# Side-chain replacements in a nanobody modelled against a DUF3861 protein

The target was a DUF3861 domain-containing protein from Aeromonadaceae, possibly a single domain of the full protein. The site was a largely helical surface with adjoining loops, and the binder was a 125-residue nanobody (VHH).

Target sequence: MRGHQYRITIEALADDAPPARTFTATCHDELLGLLERVGTRAPLTADESAAMLTGLKLLGEVAMNHRREAPFSELHPHLGAFIMALKGKARASRDSDAQPE

Starting binder sequence: QVQLVESGGGSVQAGGSLRLSCAASGTGSRIGFWGWFRQAPGKEREGVAALATESGATYYADSVKGRFTVSLDNAKNTVYLQMNSLKPEDTALYYCAAIDADRNPVSLLFGIAYWGQGTQVTVSA

Folding the sequences together gives this model.
């Protein structure tokens, strides 16, 4: 098992909510640094951006591990397509002066 | 470690065709996902086309759908972009990107990929 390990805790904000649920996840990339670096992606709010990026990273790891099994085999190729579409939509002024690496 | 080299760029009149190539070298790396991007002066890099190696699934931006075709020669570790019915709006520096077969393509959101240096495509009216 390679990558960065995280404890993910989901805690409801409602008063009478069930207890928090905790699980572990492994990501090939360091997730916390990525969330900070990518920041807010218009037209999304900051919370929506974080939720989307975290969700994509977590789902993507599961989908990759099972990419040859239905239904993940149906999902995995489309994750790449979705990422390509997102890269074509997002604009940040700091990105406009970056050179290709 | 993988190096990507694009070729096939050039100047063409509107309505013309070009075929870009992107060859991966440096190791026996197994590439799982290939992407073509482009960047026009003063604009952000945009995704143009992509291909998932194992499934053969493809993606095309709406602006190029029906005109561009991505294909793979897996034996040569080379992806191609056939560009037909070219328009002046297609003028850009075209880059390829590649993701290892065991890596999640979501990493492209963070710029984590092998990248080529780019090949210029210029389409005159």

All structures and all effects on binding came from computation, not experiment. Each variant was made from, and compared with, the best design up to that point, termed the reference. Residues were numbered sequentially along each chain, not by an antibody scheme.

## 1. Tyr59→Thr

Binder Tyr59, in CDR2, had no assignable contacts because the starting design could not be placed reliably on the target. When Tyr59→Thr was introduced, predicted binding weakened. The variant's placement was also uncertain, so no contact explained the result. The starting design remained the reference.

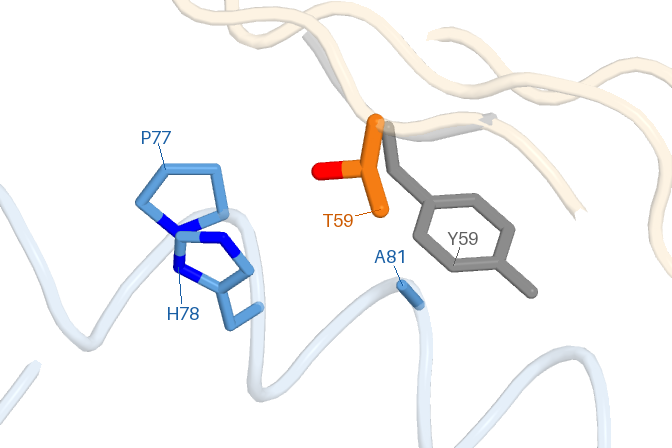
Tyr59→Thr near target Pro77, His78 and Ala81, with the old binder overlaid on the new pose and, as in all close-ups, the old side chain gray, the new one orange and target residues blue. Only one of the repeated predictions is pictured each time, with dashes for its possible hydrogen bonds; a bond that most other predictions lack is treated as absent in the text.

## 2. Asn104→Asp and Pro105→Glu

Binder Asn104 and Pro105, neighbours in CDR3, likewise had no dependable contacts. The Asn104→Asp/Pro105→Glu variant showed better predicted binding and became the reference.

A well-defined pose emerged. Asp104 formed a salt bridge with target Lys57 and packed against Gly60 and Met64, although it lay near the like-charged Glu61. Glu105 hydrogen-bonded to target His76 and rested on Leu79 and Gly80. These polar pairings may have anchored the loop, but neither replacement was tested alone.

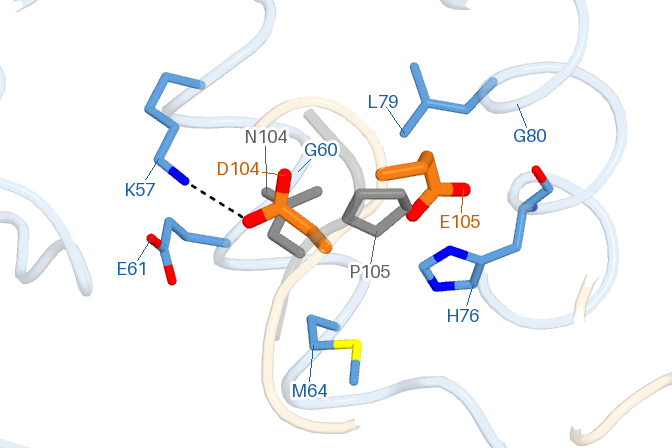
Asn104→Asp and Pro105→Glu with target Lys57, Gly60, Glu61, Met64, His76, Leu79 and Gly80.

## 3. Leu108→Tyr and Tyr114→Asp

In CDR3, binder Leu108 packed against target Ile83 and Lys87 and hydrogen-bonded to the latter through its backbone, while binder Tyr114 had no persistent contact. The double substitution reduced predicted affinity and was discarded. The pose became uncertain. A bulky phenol may have fitted poorly at 108, or losing Tyr114 may have unsettled the loop.

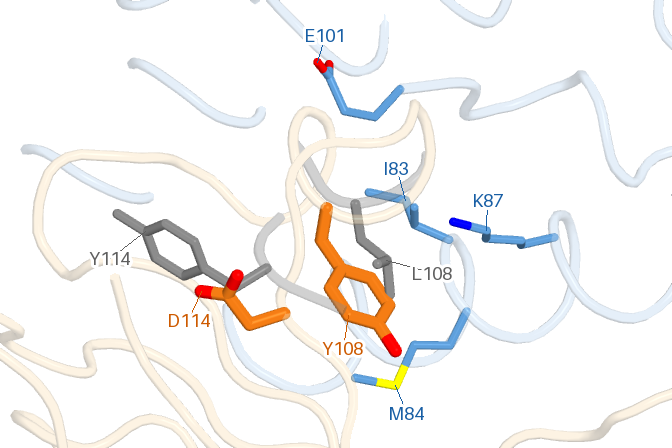
Leu108→Tyr and Tyr114→Asp with target Ile83, Met84, Lys87 and Glu101.

## 4. Ile99→Val

Binder Ile99, near the start of CDR3, made no lasting contact with the target. Variant Ile99→Val, assessed against the target, gave a predicted gain in affinity and became the reference. Valine also stayed clear of the target, and binder Ser107 lost its hydrogen bond to target Lys57. The contacts did not explain the gain, though the smaller side chain may have altered the loop's internal packing.

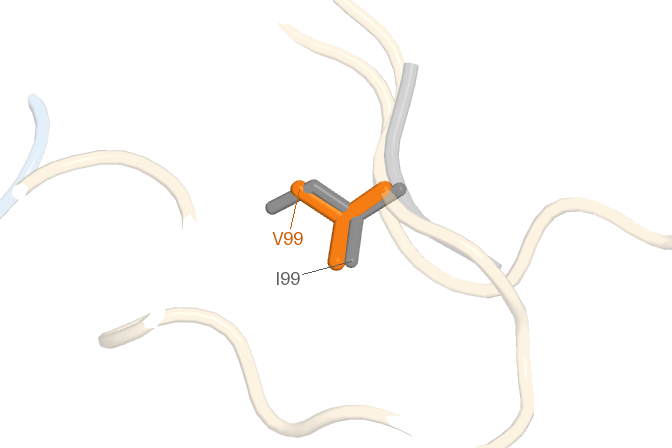
Ile99→Val, with no target residue near enough to be drawn.

## 5. Leu108→Met

In the new reference, binder Leu108 lay against target Ile83. With Leu108→Met introduced, binding was predicted to weaken, and leucine was kept. Methionine only grazed target Ile83, Met84 and Lys87. Although both side chains are hydrophobic, compact, branched leucine probably fitted this surface better than a flexible, linear chain.

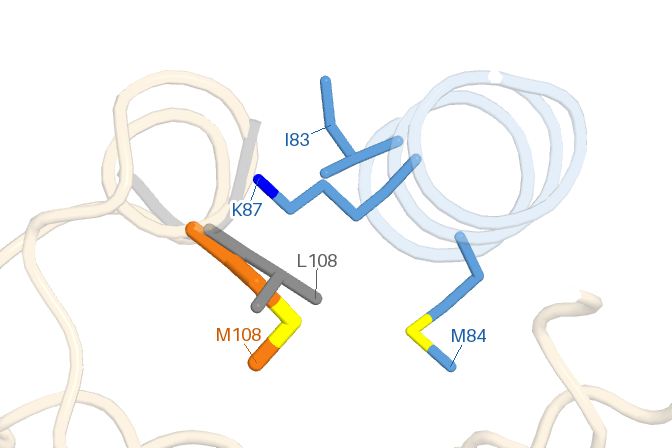
Leu108→Met with target Ile83, Met84 and Lys87.

## 6. Phe110→Leu

Binder Phe110, in CDR3, sat among target Leu34, Val38, Leu53 and Lys57. The Phe110→Leu variant showed much poorer predicted binding and was rejected. No reliable pose remained. Hydrophobicity alone seemed insufficient here, perhaps because leucine could not cover this largely nonpolar patch as the broad phenyl ring had.

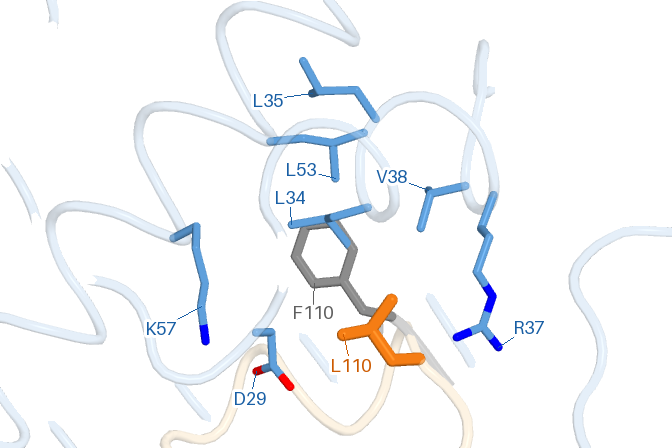
Phe110→Leu with target residues including Leu34, Val38, Leu53 and Lys57.

## 7. Arg103→Leu and Ala113→Pro

Within CDR3, binder Arg103 packed against target His28 and formed a salt bridge with Asp29, whereas binder Ala113 had no consistent partner. The paired substitution sharply reduced predicted affinity and was not kept. The binder could no longer be positioned with confidence. Leucine could not supply the salt bridge, and proline may have constrained the backbone unfavourably; either could have been responsible.

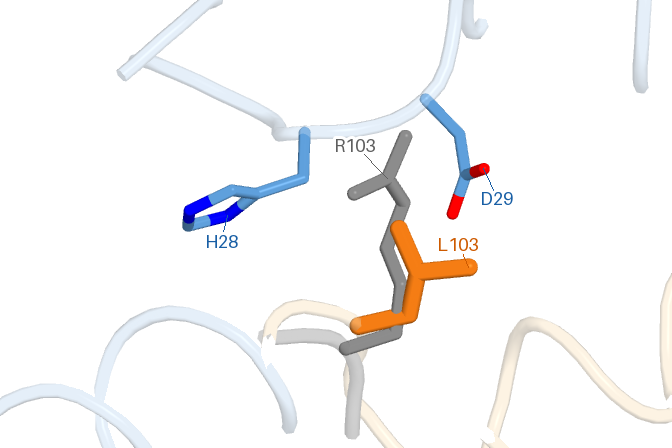
Arg103→Leu with target His28 and Asp29.

## 8. Leu109→Ile

Binder Leu109, in CDR3, contacted the hydrophobic target residues Leu53, Ile83 and Leu86. Variant Leu109→Ile gave a predicted loss in affinity, so the reference stood. Isoleucine retained target Ile83 and Leu86 but exchanged Leu53 for Lys87, and binder Glu105 left target Gly80. Since the two side chains are isomers, shape was the likely cause: branching nearer the backbone may have put Leu53 out of reach.

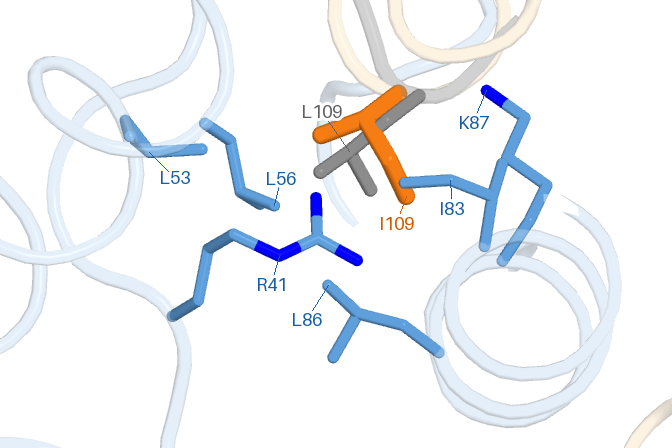
Leu109→Ile with target residues including Leu53, Ile83, Leu86 and Lys87.

## 9. Gly35→Leu and Asp102→Asn

Binder Gly35, in CDR1, only brushed target Met84, and binder Asp102, in CDR3, lightly touched target His28 and Met64. When both replacements were introduced, predicted binding weakened greatly, and neither was retained.

Asn102 kept the same marginal contacts. Leu35 packed against target Met84, but binder Phe33, Ala50 and Tyr59 all lost that residue. Binder Glu44 gained a salt bridge with target Arg91, and Tyr59 a hydrogen bond to the backbone of target Pro77. Leucine may have crowded its neighbours away from Met84, although the lost charge at 102 could also have contributed.

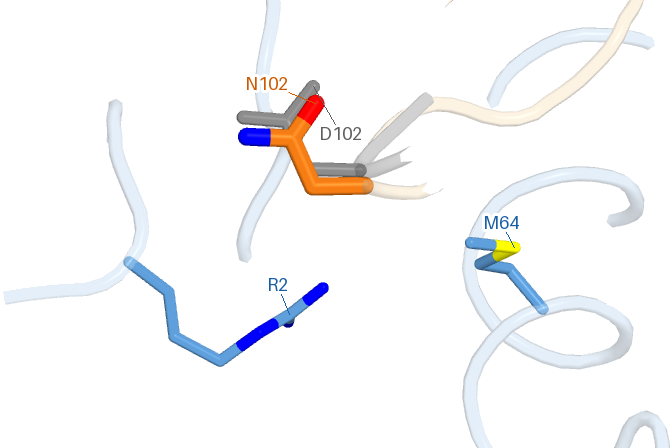
Asp102→Asn with target Arg2 and Met64.

## 10. Asp102→Glu

Binder Asp102, at the fringe of target His28 and Met64, was next replaced alone. The Asp102→Glu variant showed poorer predicted binding and was set aside. Glu102 made a backbone hydrogen bond to target His28, and binder Ser107 regained its bond to target Lys57. These added bonds did not explain the loss; aspartate's short, charged side chain may have better suited the loop's shape.

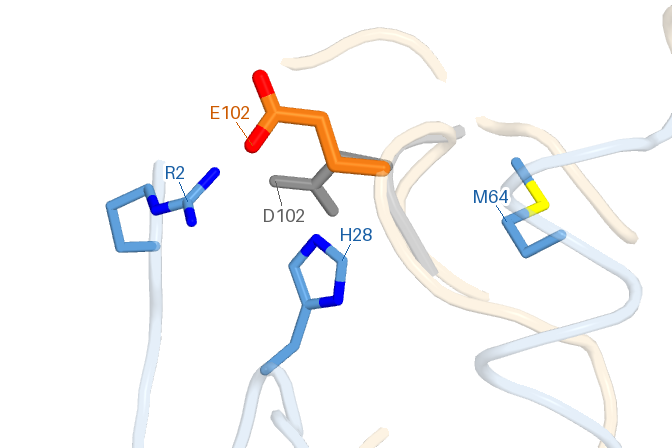
Asp102→Glu with target Arg2, His28 and Met64.

## 11. Arg103→Tyr and Leu109→Trp

Binder Arg103 engaged target His28 and Asp29, while binder Leu109 nestled against target Leu53, Ile83 and Leu86. The combined substitution markedly reduced predicted affinity and was dropped. The model gave no trustworthy pose. Tyrosine, like leucine earlier, lacked a positive charge for target Asp29, and tryptophan may have been too large at a position already sensitive to shape. Their effects were not separated.

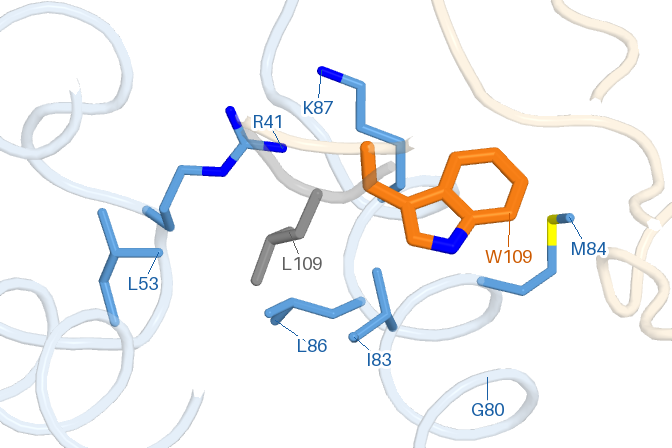
Leu109→Trp with target residues including Leu53, Ile83, Leu86 and Lys87.

## 12. Leu108→Phe and Gly111→Lys

Binder Leu108 rested on target Ile83, and binder Gly111, also in CDR3, skimmed target Lys87. Variant Leu108→Phe/Gly111→Lys gave a large predicted loss in affinity and was not carried forward.

Phe108 kept target Ile83 and made a backbone hydrogen bond to Lys87, while Lys111 hydrogen-bonded to target Ser96 and lay against Asp97. Binder Val106 gained contact with target Lys57, but binder Ile112 lost target Asp29 and Leu34. Added bulk at either position may have distorted the loop.

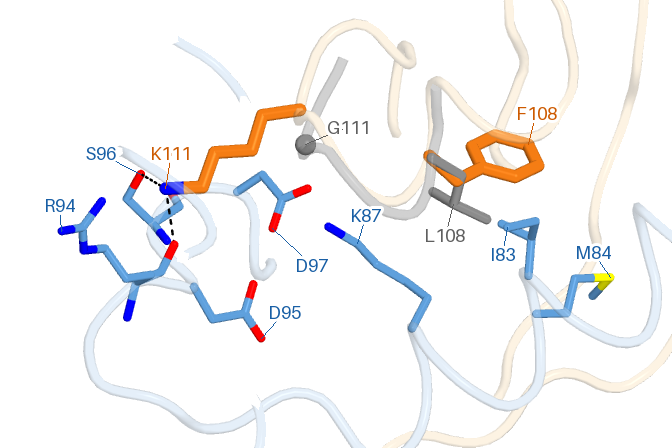
Leu108→Phe and Gly111→Lys with target residues including Ile83, Lys87, Ser96 and Asp97.

## 13. Phe33→Gln and Gly111→Glu

Binder Phe33, in CDR1, covered target Gly80 and Met84, and binder Gly111 lay at the edge of target Lys87. With both replacements introduced, binding was predicted to weaken substantially, leaving the reference unchanged.

Gln33 held no stable contact, whereas Glu111 formed a salt bridge with target Lys87. The pose shifted: binder Glu44 and Glu46 gained contacts with target Arg91 and Ala90, respectively, while binder Arg103 lost its packing against target His28, and binder Val106 and Leu108 left target Ile83. The new salt bridge apparently could not offset losing the aromatic ring, glycine's flexibility, or both.

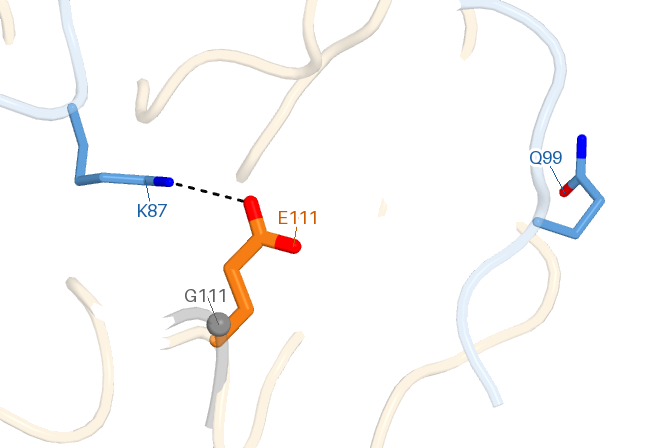
Gly111→Glu with target Lys87 and Gln99.

## 14. Ile112→Gly

Binder Ile112, in CDR3, packed against target Asp29 and Leu34. The Ile112→Gly variant showed better predicted binding and became the reference.

Glycine made only slight contact with target Asp29, but its neighbours rearranged. Binder Arg103 gained a hydrogen bond to the backbone of target His28, binder Ser107 bonded to target Asp29, and binder Val106 reached target Lys57. Binder Glu105 and Phe110 lost target Gly80 and Val38, respectively. Removing the side chain probably gave the loop room or flexibility to settle around Asp29.

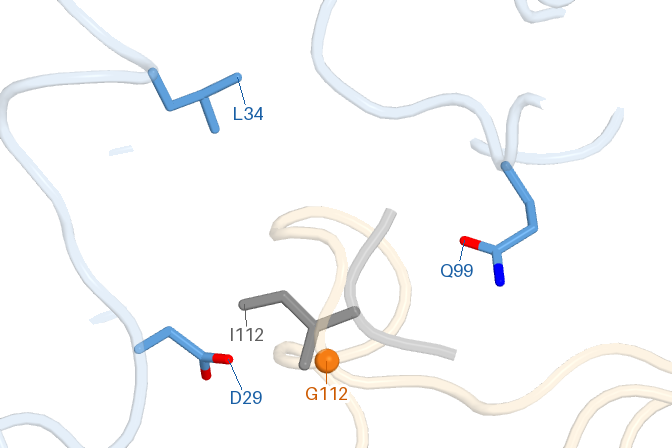
Ile112→Gly with target Asp29, Leu34 and Gln99.

## 15. Phe110→His

Binder Phe110 now contacted target Asp29, Leu31, Leu34, Leu53 and Lys57. The Phe110→His substitution strongly reduced predicted affinity, and phenylalanine was retained.

Histidine kept only target Leu34, and the binder moved. Its Phe37 lost target Gly88, its Tyr59 lost target Met84, and its Arg103 lost the bond to target His28. Binder Glu105 and Trp115 picked up target Gly80 and Pro100, respectively. Together with the leucine result, this suggested a need for a side chain both large and nonpolar.

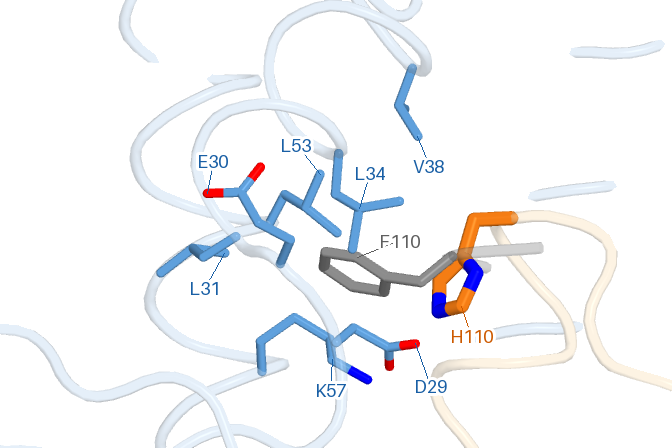
Phe110→His with target residues including Asp29, Leu31, Leu34, Leu53 and Lys57.

## 16. Ser107→Ala

Binder Ser107, in CDR3, hydrogen-bonded to target Asp29. Variant Ser107→Ala gave a large predicted loss in affinity and was rejected. Alanine merely grazed target Lys57. Binder Arg103 lost its bond to the backbone of target His28 and approached the like-charged target Lys57, while binder Phe110 lost target Leu31. The serine hydroxyl therefore appeared to organise the surrounding loop as well as pairing with Asp29.

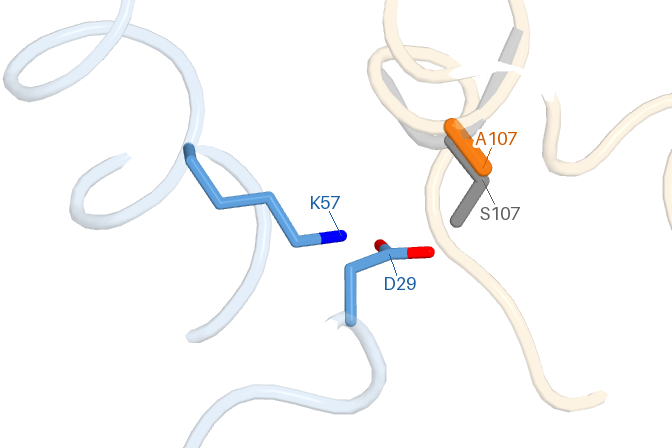
Ser107→Ala with target Asp29 and Lys57.

## 17. Ala52→Phe and Tyr59→Ser

In CDR2, binder Ala52 had no sustained contact, and binder Tyr59 lay across target Ala81 and Met84. When both replacements were introduced, predicted binding improved, and the variant became the reference.

Phe52 packed against target His76 and Gly80, Ser59 retained only target Ala81, and binder Arg45 gained contact with target Gly88. The ring plausibly filled space over the helix where glycine left it exposed. Neither replacement could be credited alone, and the earlier threonine result cautioned against assuming that a smaller residue at 59 was itself helpful.

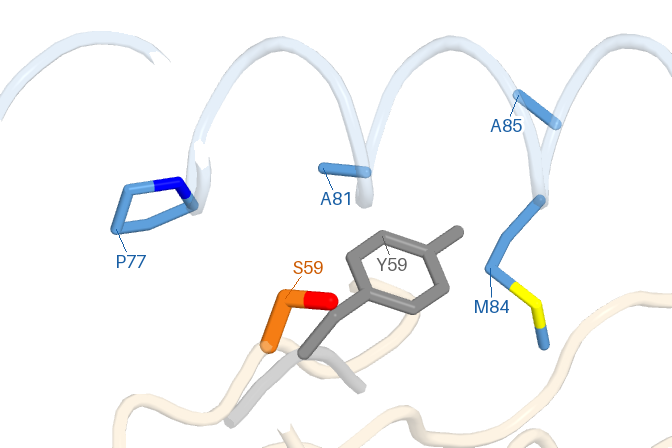
Tyr59→Ser with target Pro77, Ala81, Met84 and Ala85.

## The final design and the target's preferences

Variant 17 was the best design overall, with a confidently modelled interface and far better predicted binding than the start. It carried Ala52→Phe, Tyr59→Ser, Ile99→Val, Asn104→Asp, Pro105→Glu and Ile112→Gly.

Final binder sequence: QVQLVESGGGSVQAGGSLRLSCAASGTGSRIGFWGWFRQAPGKEREGVAALFTESGATSYADSVKGRFTVSLDNAKNTVYLQMNSLKPEDTALYYCAAVDADRDEVSLLFGGAYWGQGTQVTVSA

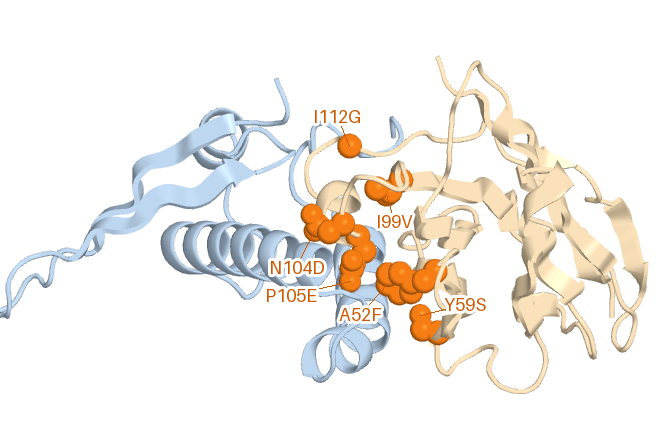
The final complex, with the target pale blue, the binder pale orange and side chains that differ from the start shown as orange spheres.

The predictions favoured a CDR3 with a closely fitted hydrophobic core: binder Phe110 against target Leu31, Leu34 and Leu53, and binder leucines at 108 and 109 against target Ile83 and its neighbours. Around this core, they favoured binder Arg103 and Ser107 facing target Asp29, and acidic side chains at binder 104 and 105 facing target Lys57 and His76, although only Ser107 of these was tested alone. Binder Val99, Asp102 and glycines at 111 and 112 may have served mainly to shape the loop.

Outside CDR3, the favoured design laid binder Phe33, Phe37 and Phe52 along the target surface from His76 to Gly88. Binder Glu54 formed salt bridges with target Arg67 and Arg68, and binder Glu44 with target Arg91, though neither position was varied.

The predictions argued against a smaller or more polar side chain at binder 110, reshaping the leucines at 108 and 109, or removing the hydroxyl at 107. Less certainly, because the replacements came in pairs, they disfavoured losing the binder's charge at 103 or ring at 33, and adding bulk at 35 or 111. New polar bonds that came at the expense of existing hydrophobic packing were also best avoided.